The target is ribonuclease H from Hahella chejuensis.

Target sequence: MKTVEIYTDGACKKNPGPGGWGAILIYGKNEKEIYGGELDTTNNRMELMAAIEALRALKQGCKVELYTDSQYVRKGITEWMQNWIKKGWRTSGGDPVKNVDLWQALDKERNKHDISWRWVKGHSGHPLNERADELANLGVKEALGETG

Starting nanobody, numbered sequentially along the chain: EVQLVESGGGLVQPGGSLTLSCAASGFTVSSYIMAWYRQAPGKKRELVAGIFRAGLTYYMDSVKGRFTISRDNAKNSVYLQMNSLRAEDTAVYYCARYSPSEDDPNTVEPSWGQGTLVTVSS

Backbone model:
């Protein structure tokens, strides 16, 4: 049984400011590249959007390996979300969790699949995360109206 | 035992060509993401090119159109064909395999060969 491999990245020109996200989905010999952009966003939101939109692109529940170099996504998945869910998506001070809209969307999408999260570590980028970064930058250009 | 052995480096004039080879043992190259990195004196190691399990490739901007990464599954080897070489391409070139970390199997990191020196000089 083959696994869908997903590689994601986000980019933001200013933080906050124009940003983009990109993802590459691979299943056997099939490859799909997706990206998008927003004029008023943050890098952390674009990292989340990349994962959300990649998972949404799957038509049915899949076995997934999802690669990201985002420490923000890593900490959410491995450290923060369990407690956030238990406490109704509020901080200890009672405020809504920052970026709660995207964290809730990610939680909904991740529960549709059997996901193995792969945290990319190293001196330089992973080859396909670097390609996803190129897609994210295309998203930035589209949001700014700079692509034809 | 996992091993990556680079070869093919040497001295070449600007505009020349070299083919680097990375012979792998202890694993099948087509089952992993493989890459070439380079490190010039005083610089950080940087990704040059990569090849994914399904054959998708990536190149840094400064080498696009000049370098080609490929693999030969029968020889369990990865290659970097370098054409139109420039002085700025002078570096030690490393073959890398991306694999799970021993400390955390959910973290992936590169493991390196010993490198092969490419010098581009008139």
């Amino acid at each position: 049984m083959k696994t869908v491999e997903i590689y994601t990245d986000g980019a933001c020109k200013k933080n906050p400011g124009p940003g983009g996200w990109g993802a590459i989905l691979i299943y056997g010999k099939n490859e799909k590249e997706i990206y998008g952009g927003e004029l008023d966003t943050t890098n952390n939101r674009m990292e989340l959007m990349a994962a959300i939109e990649a998972l949404r692109a799957l038509k049915q529940g899949c076995k997934v390996e999802l690669y990201t170099d985002s420490q923000y996504v890593r900490k959410g998945i491995t450290e923060w979300m369990q407690n956030w869910i238990k406490k109704g998506w509020r901080t200890s001070g009672g405020d809504p969790v920052k970026n709660v809209d995207l964290w809730q969307a990610l939680d909904k999408e991740r529960n549709k699949h059997d996901i193995s999260w792969r945290w990319v570590k190293g001196h330089s980028g992973h080859p396909l995360n670097e390609r996803a970064d190129e897609l994210a930058n295309l998203g930035v250009k589209e949001a700014l109206g700079e692509t034809g | 035992e996992v091993q990556l052995v680079e070869s093919g480096g040497g001295l070449v004039q600007p505009g020349g060509s070299l083919t680097l080879s990375c012979a792998a043992s202890g694993f099948t190259v087509s089952s992993y993401i493989m890459a070439w990195y380079r490190q010039a004196p005083g610089k950080k190691r940087e990704l040059v090119a990569g090849i994914f399990r399904a054959g998708l490739t990536y190149y840094m901007d400064s080498v696009k159109g000049r370098f080609t990464i490929s693999r030969d599954n029968a020889k369990n080897s990865v290659y970097l064909q370098m054409n139109s070489l420039r002085a700025e391409d002078t570096a030690v070139y490393y073959c890398a395999r991306y694999s799970p970390s021993e400390d955390d199997p959910n973290t992936v990191e590169p493991s390196w060969g010993q490198g092969t020196l490419v010098t581009v000089s008139s």

All structures and binding outcomes here are computed predictions, and none has been measured experimentally.

## Step 1: V108M

In the binder's CDR3, V108 rests against target Y67 and V120 and forms backbone hydrogen bonds with W119 and K121. Replacing it with methionine is predicted to diminish binding slightly, so the starting design remains the current lead. Methionine keeps the backbone bonds and trades V120 for target R118. Valine, being beta-branched, may better suit this strand-like pairing.

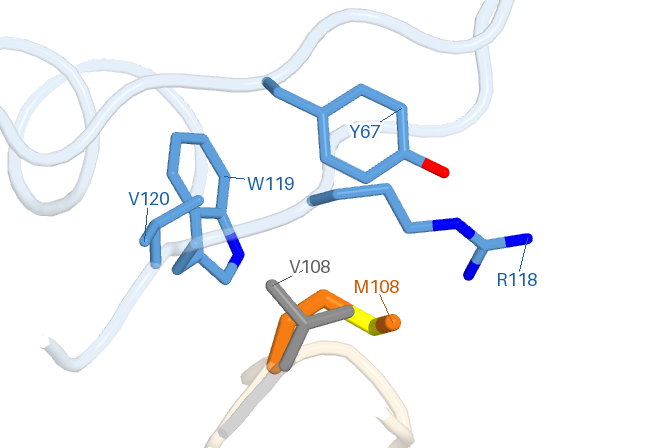
V108M is shown with the old side chain in gray, the new one in orange, and target Y67, R118, W119 and V120 in blue. Throughout, dashed lines are the polar contacts of just the one model drawn; the description keeps to bonds found in a majority of the models.

## Step 2: E109Q

Binder E109, also in CDR3, only grazes target K121. With glutamine here, the design is about as likely to bind, by the model, and the replacement is not kept. Glutamine lies against K121 but lacks the negative charge that complements a lysine, so the effects may cancel.

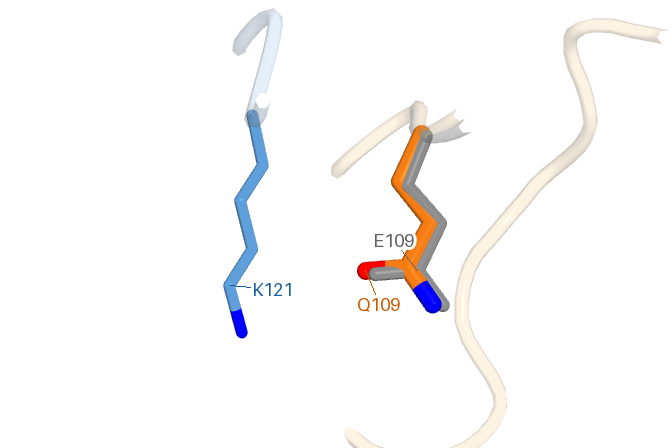
E109Q is shown beside target K121.

## Step 3: Y98W and S99G

In CDR3, binder Y98 hydrogen-bonds to the backbone of target G125 and touches H126 and P127, while binder S99 has no lasting target contact. Together, the replacements are predicted to boost binding greatly, and both enter the current lead.

Tryptophan gives up the hydrogen bond but spreads across target V120, G125, H126 and P127. Its broad ring probably covers this loop better, particularly where glycine leaves the backbone exposed. Binder G99 makes no steady contact. Elsewhere, binder T107 gains a hydrogen bond to target R74, and binder K64 loses its salt bridge to target E134. This step alone cannot divide the credit between the replacements.

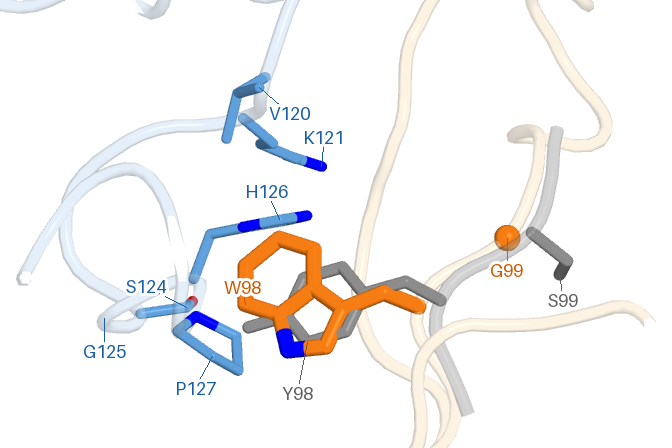
Y98W and S99G are shown with target V120, K121 and S124 to P127.

## Step 4: R53S

Binder R53 in CDR2 forms a salt bridge with target E5 and a hydrogen bond with Y67. Serine leaves predicted binding essentially unchanged, and the current lead keeps arginine. The short side chain loses both interactions and merely brushes target G28 and K29. Those polar bonds may yield little net benefit because they compete with water.

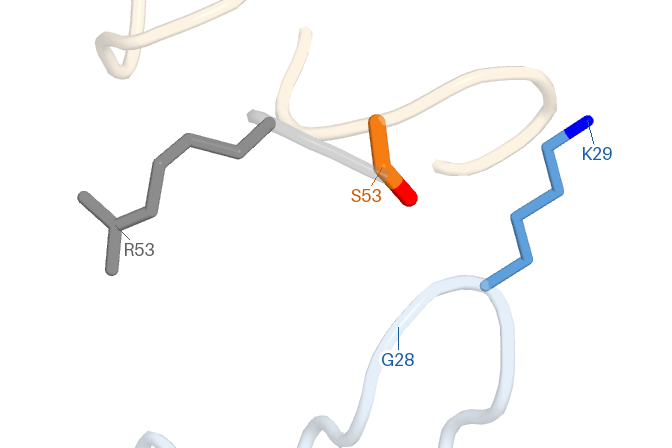
R53S is shown near target G28 and K29, with the old binder laid onto the new pose.

## Step 5: I33Y

In CDR1, binder I33 sits against target Y7 and P127. The tyrosine variant is predicted to bind more weakly than the current lead and is set aside. It hydrogen-bonds to target E5 and Y7 and touches H126, but leaves P127. The new bonds may not repay the cost of fitting a large, polar-tipped ring where an aliphatic group sat.

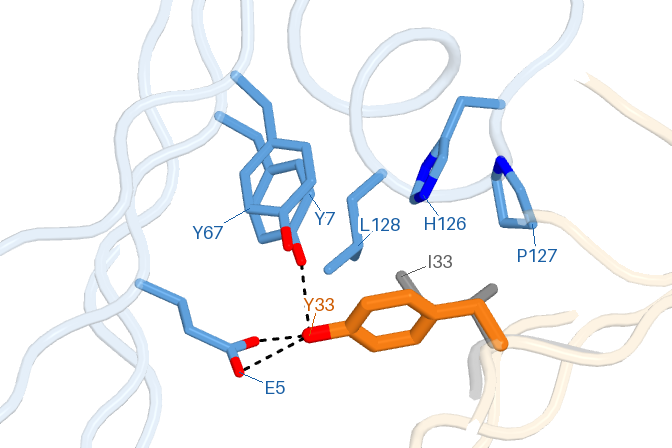
I33Y is shown among target E5, Y7, Y67 and H126 to L128.

## Step 6: Y58R

Binder Y58 in CDR2 leans on target R131. Arginine here makes the design less likely to bind, by the model, so tyrosine stays. The new side chain forms salt bridges with target E31 and E33 but brings its positive charge close to R131. Losing the aromatic surface probably outweighs the salt bridges, and repulsion may add to the cost.

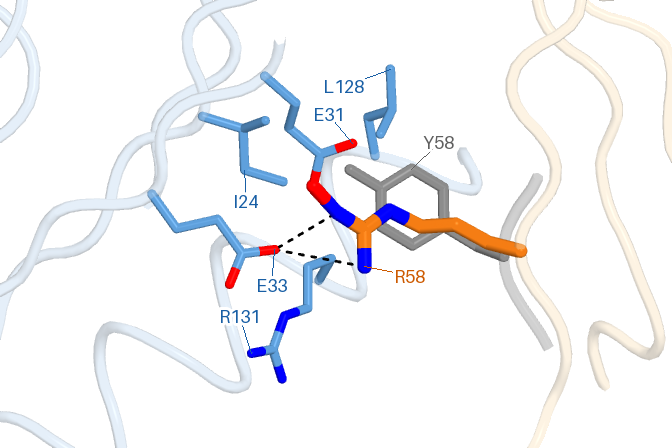
Y58R is shown with target I24, E31, E33, L128 and R131.

## Step 7: I33L

Binder I33, in contact with target Y7 and P127, is exchanged for its isomer leucine. This replacement is predicted to diminish binding and is not adopted. Leucine holds P127 and reaches target H126 but loses Y7, while other binder contacts with target V120, E130 and R131 lapse. The altered branching may leave Y7 poorly covered and shift neighboring side chains.

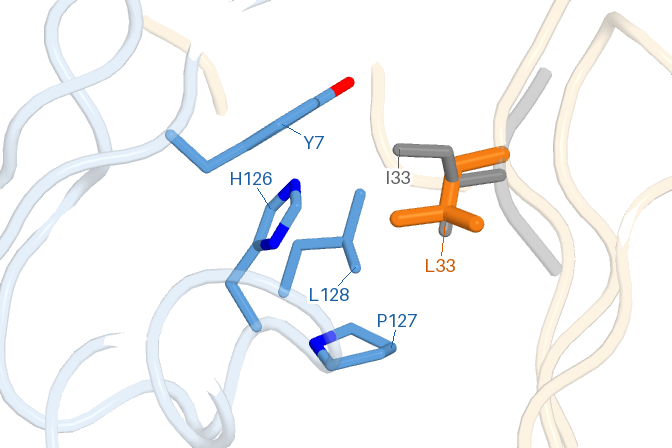
I33L is shown with target Y7, H126, P127 and L128.

## Step 8: T107W

In CDR3, binder T107 hydrogen-bonds to target R74 and touches K121. With tryptophan, the nanobody is predicted to bind more weakly, and the current lead stands. The ring lies against target W119 and K121, but R74 loses both the hydrogen bond and its salt bridge to binder D104. Added bulk appears to be a poor exchange for this polar network.

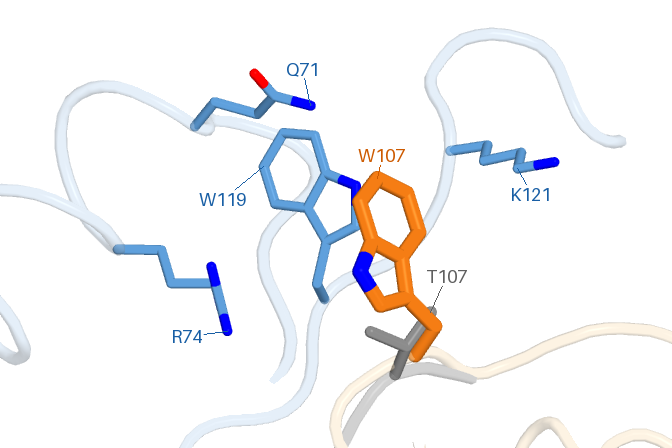
T107W is shown with target Q71, R74, W119 and K121.

## Step 9: A54G

Binder A54 in CDR2 makes only glancing contact with target G28 and K29. Removing its methyl group has no appreciable effect on predicted binding, and alanine is retained. Glycine just skims K29, which suggests that this peripheral side chain contributes little.

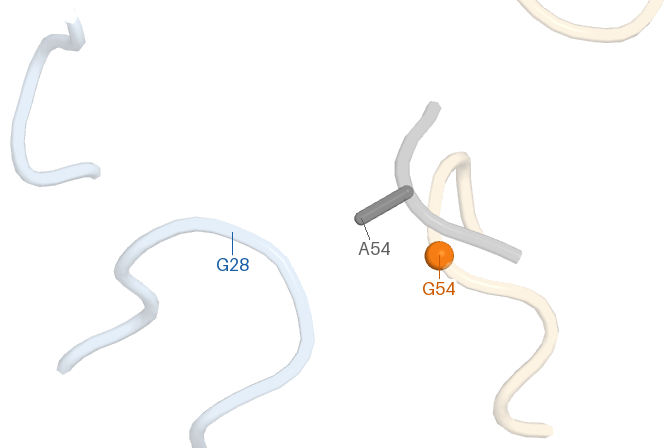
A54G is shown beside target G28.

## Step 10: N106L and V108Y

Binder N106 hydrogen-bonds to target R118, and binder V108 now rests on target Y67 and R118. Both also pair with the target's backbone. By the model, the double variant is less likely to bind, and neither replacement is carried forward.

The backbone bonds to target W119 and K121 survive, and tyrosine meets the same partners as valine, but leucine cannot hydrogen-bond to R118 through its side chain. That loss, the extra bulk at binder position 108, or both could be responsible.

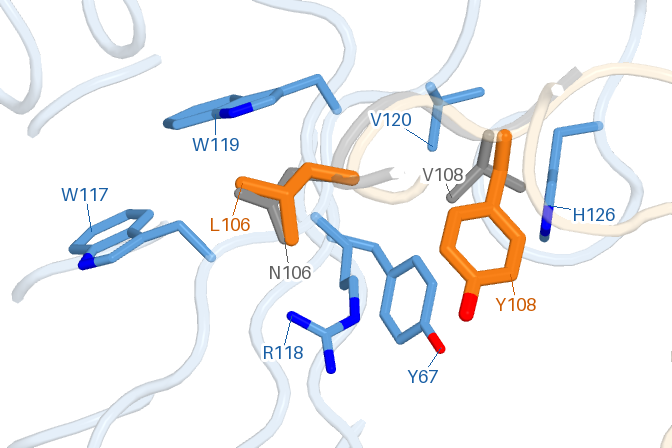
N106L and V108Y are shown with target Y67, W117 to V120 and H126.

## Step 11: T107M

Methionine replaces binder T107, which bonds to target R74 and lies against K121. The change is predicted to diminish binding, so threonine remains. Methionine touches target W119 instead, while the salt bridge from binder D104 to R74 and the backbone bond from binder V108 to K121 disappear. As with tryptophan, a larger hydrophobic group seems to disturb the polar contacts around it.

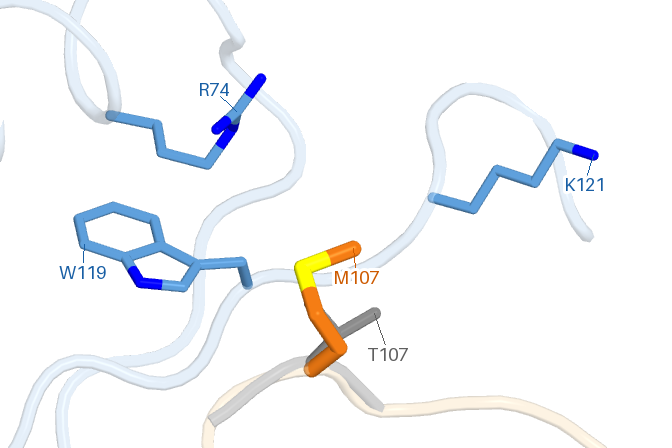
T107M is shown with target R74, W119 and K121.

## Step 12: Y58R and W98Y

Binder Y58 touches target R131, and binder W98 covers target V120 and G125 to P127. With both replaced, the design is predicted to bind far more weakly and is discarded. Arginine again pairs with target E31 and E33, this time touching L128 with no close approach to R131. Tyrosine regains the hydrogen bond to the G125 backbone but misses V120. Reduced aromatic surface at both sites is a plausible cause, although this step does not separate their shares.

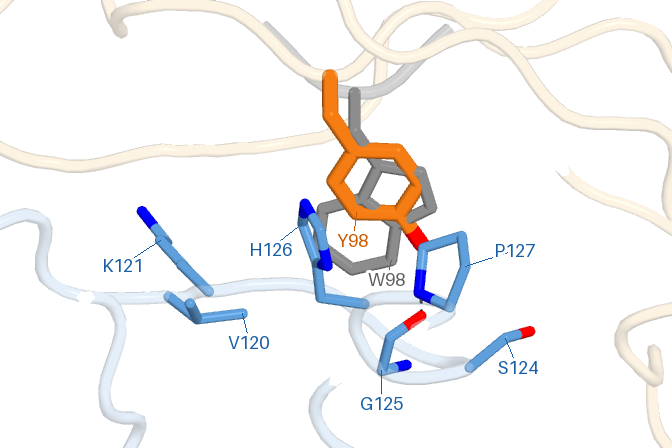
W98Y is shown with target V120, K121 and S124 to P127.

## Step 13: W98Y

Binder W98, spanning target V120 and G125 to P127, reverts to tyrosine while binder G99 stays. The reversion is predicted to diminish binding and is not kept. Tyrosine touches only H126 and P127. This isolates a benefit of tryptophan, probably its wider coverage of the loop, but leaves open whether G99 also helps.

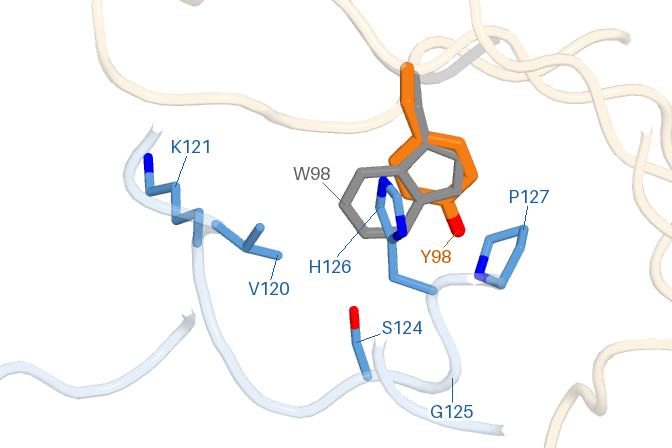
The single replacement W98Y is shown with target V120, K121 and S124 to P127.

## Step 14: F52M

In CDR2, binder F52 lies against target P127 and L128. Methionine makes the design slightly more likely to bind, by the model, and joins the current lead. It keeps L128, gives up P127 and adds no partner, so the contacts do not explain the gain. A flexible hydrophobic chain may simply fit more easily than a rigid ring.

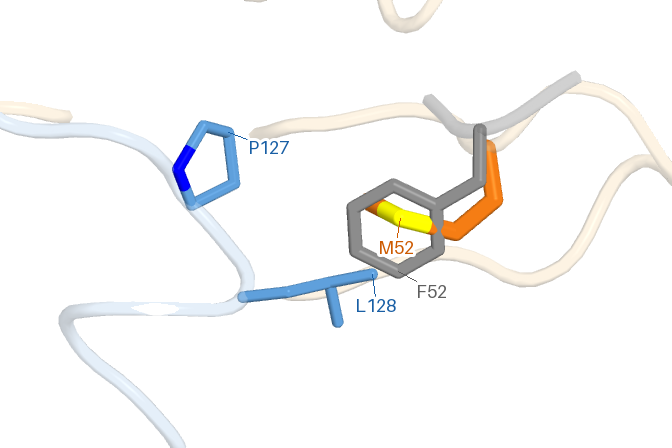
F52M is shown with target P127 and L128.

## Step 15: I33L alongside M52

Binder I33 still touches target Y7 and P127, and leucine is now tried with binder M52 in place. This variant is predicted to bind slightly more tightly and becomes the current lead.

Leucine again keeps P127 and loses Y7, but M52 now extends to target Y7 and I26. The same replacement was unfavorable beside binder F52 in step 7, which suggests that methionine can cover the surface leucine vacates more readily than phenylalanine can.

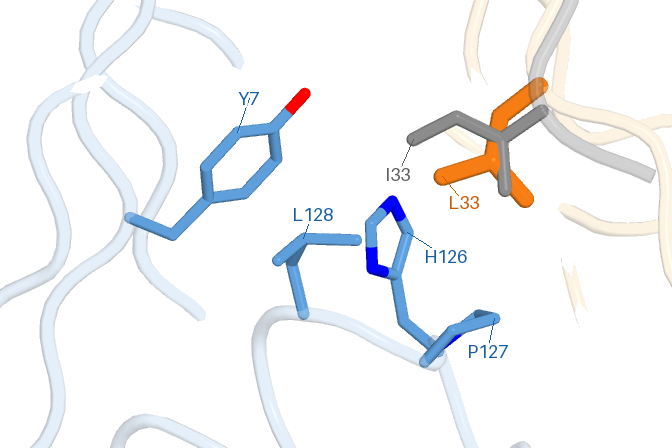
I33L is shown near target Y7, H126, P127 and L128.

## Step 16: W98Q

In the current lead, binder W98 lies along the target loop from S124 to P127. The glutamine variant is less likely to bind, by the model, and tryptophan is retained. Glutamine reaches only target H126, consistent with this site favoring a broad, flat surface over a slimmer polar side chain.

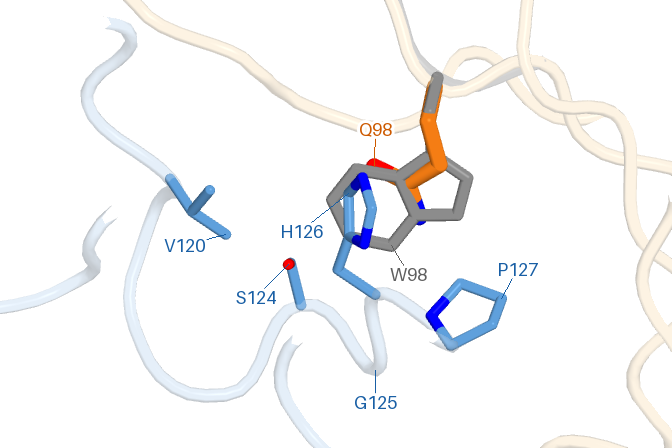
W98Q is shown with target V120 and S124 to P127.

## Step 17: M52F and W98Y

Binder M52 touches target Y7, I26 and L128, and binder W98 covers target S124 to P127. Restoring both starting residues is predicted to diminish binding greatly, leaving the current lead unchanged. Phenylalanine keeps I26 and L128 but misses Y7, while tyrosine hydrogen-bonds to S124 and loses G125. The drop may combine poorer loop coverage with a mismatch between binder F52 and L33, though neither is isolated here.

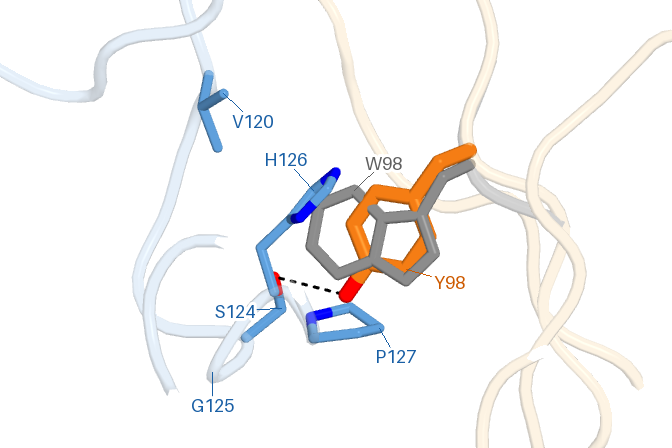
W98Y is shown with target V120 and S124 to P127.

## Final design and target preferences

The best design comes from step 15 and carries I33L, F52M, Y98W and S99G. It is predicted to bind far more tightly than the starting nanobody, and its interface is modelled with confidence.

Final sequence: EVQLVESGGGLVQPGGSLTLSCAASGFTVSSYLMAWYRQAPGKKRELVAGIMRAGLTYYMDSVKGRFTISRDNAKNSVYLQMNSLRAEDTAVYYCARWGPSEDDPNTVEPSWGQGTLVTVSS

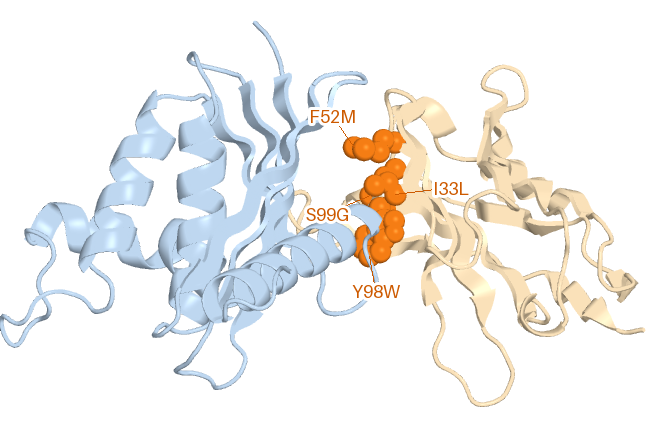
The final complex is shown with the target in pale blue, the binder in pale orange, and side chains that differ from the start as orange spheres.

The predictions most clearly favor tryptophan at binder position 98, laid across the target loop from S124 to P127. Neighboring G99 accompanies it without any demonstrated benefit of its own. Against target Y7, I26, P127 and L128, they favor hydrophobic residues at binder positions 33 and 52 chosen as a pair, with leucine helping slightly only beside methionine. Tyrosine is preferred to arginine at binder position 58, where it finally contacts target E31, L128 and R131.

In CDR3, the modelled interface rests on backbone pairing of binder N106 and V108 with target W119 and K121, and on polar bonds from binder D104 and T107 to target R74. Compact side chains suit this stretch. Binder positions 53, 54 and 109 tolerate the replacements tried.

The predictions disfavor tyrosine or glutamine at binder position 98, tyrosine at 33, and large hydrophobic residues at 107 and possibly 108. At positions 33, 58 and 98, they favor keeping well-fitted nonpolar contact over trading it for extra hydrogen bonds or salt bridges.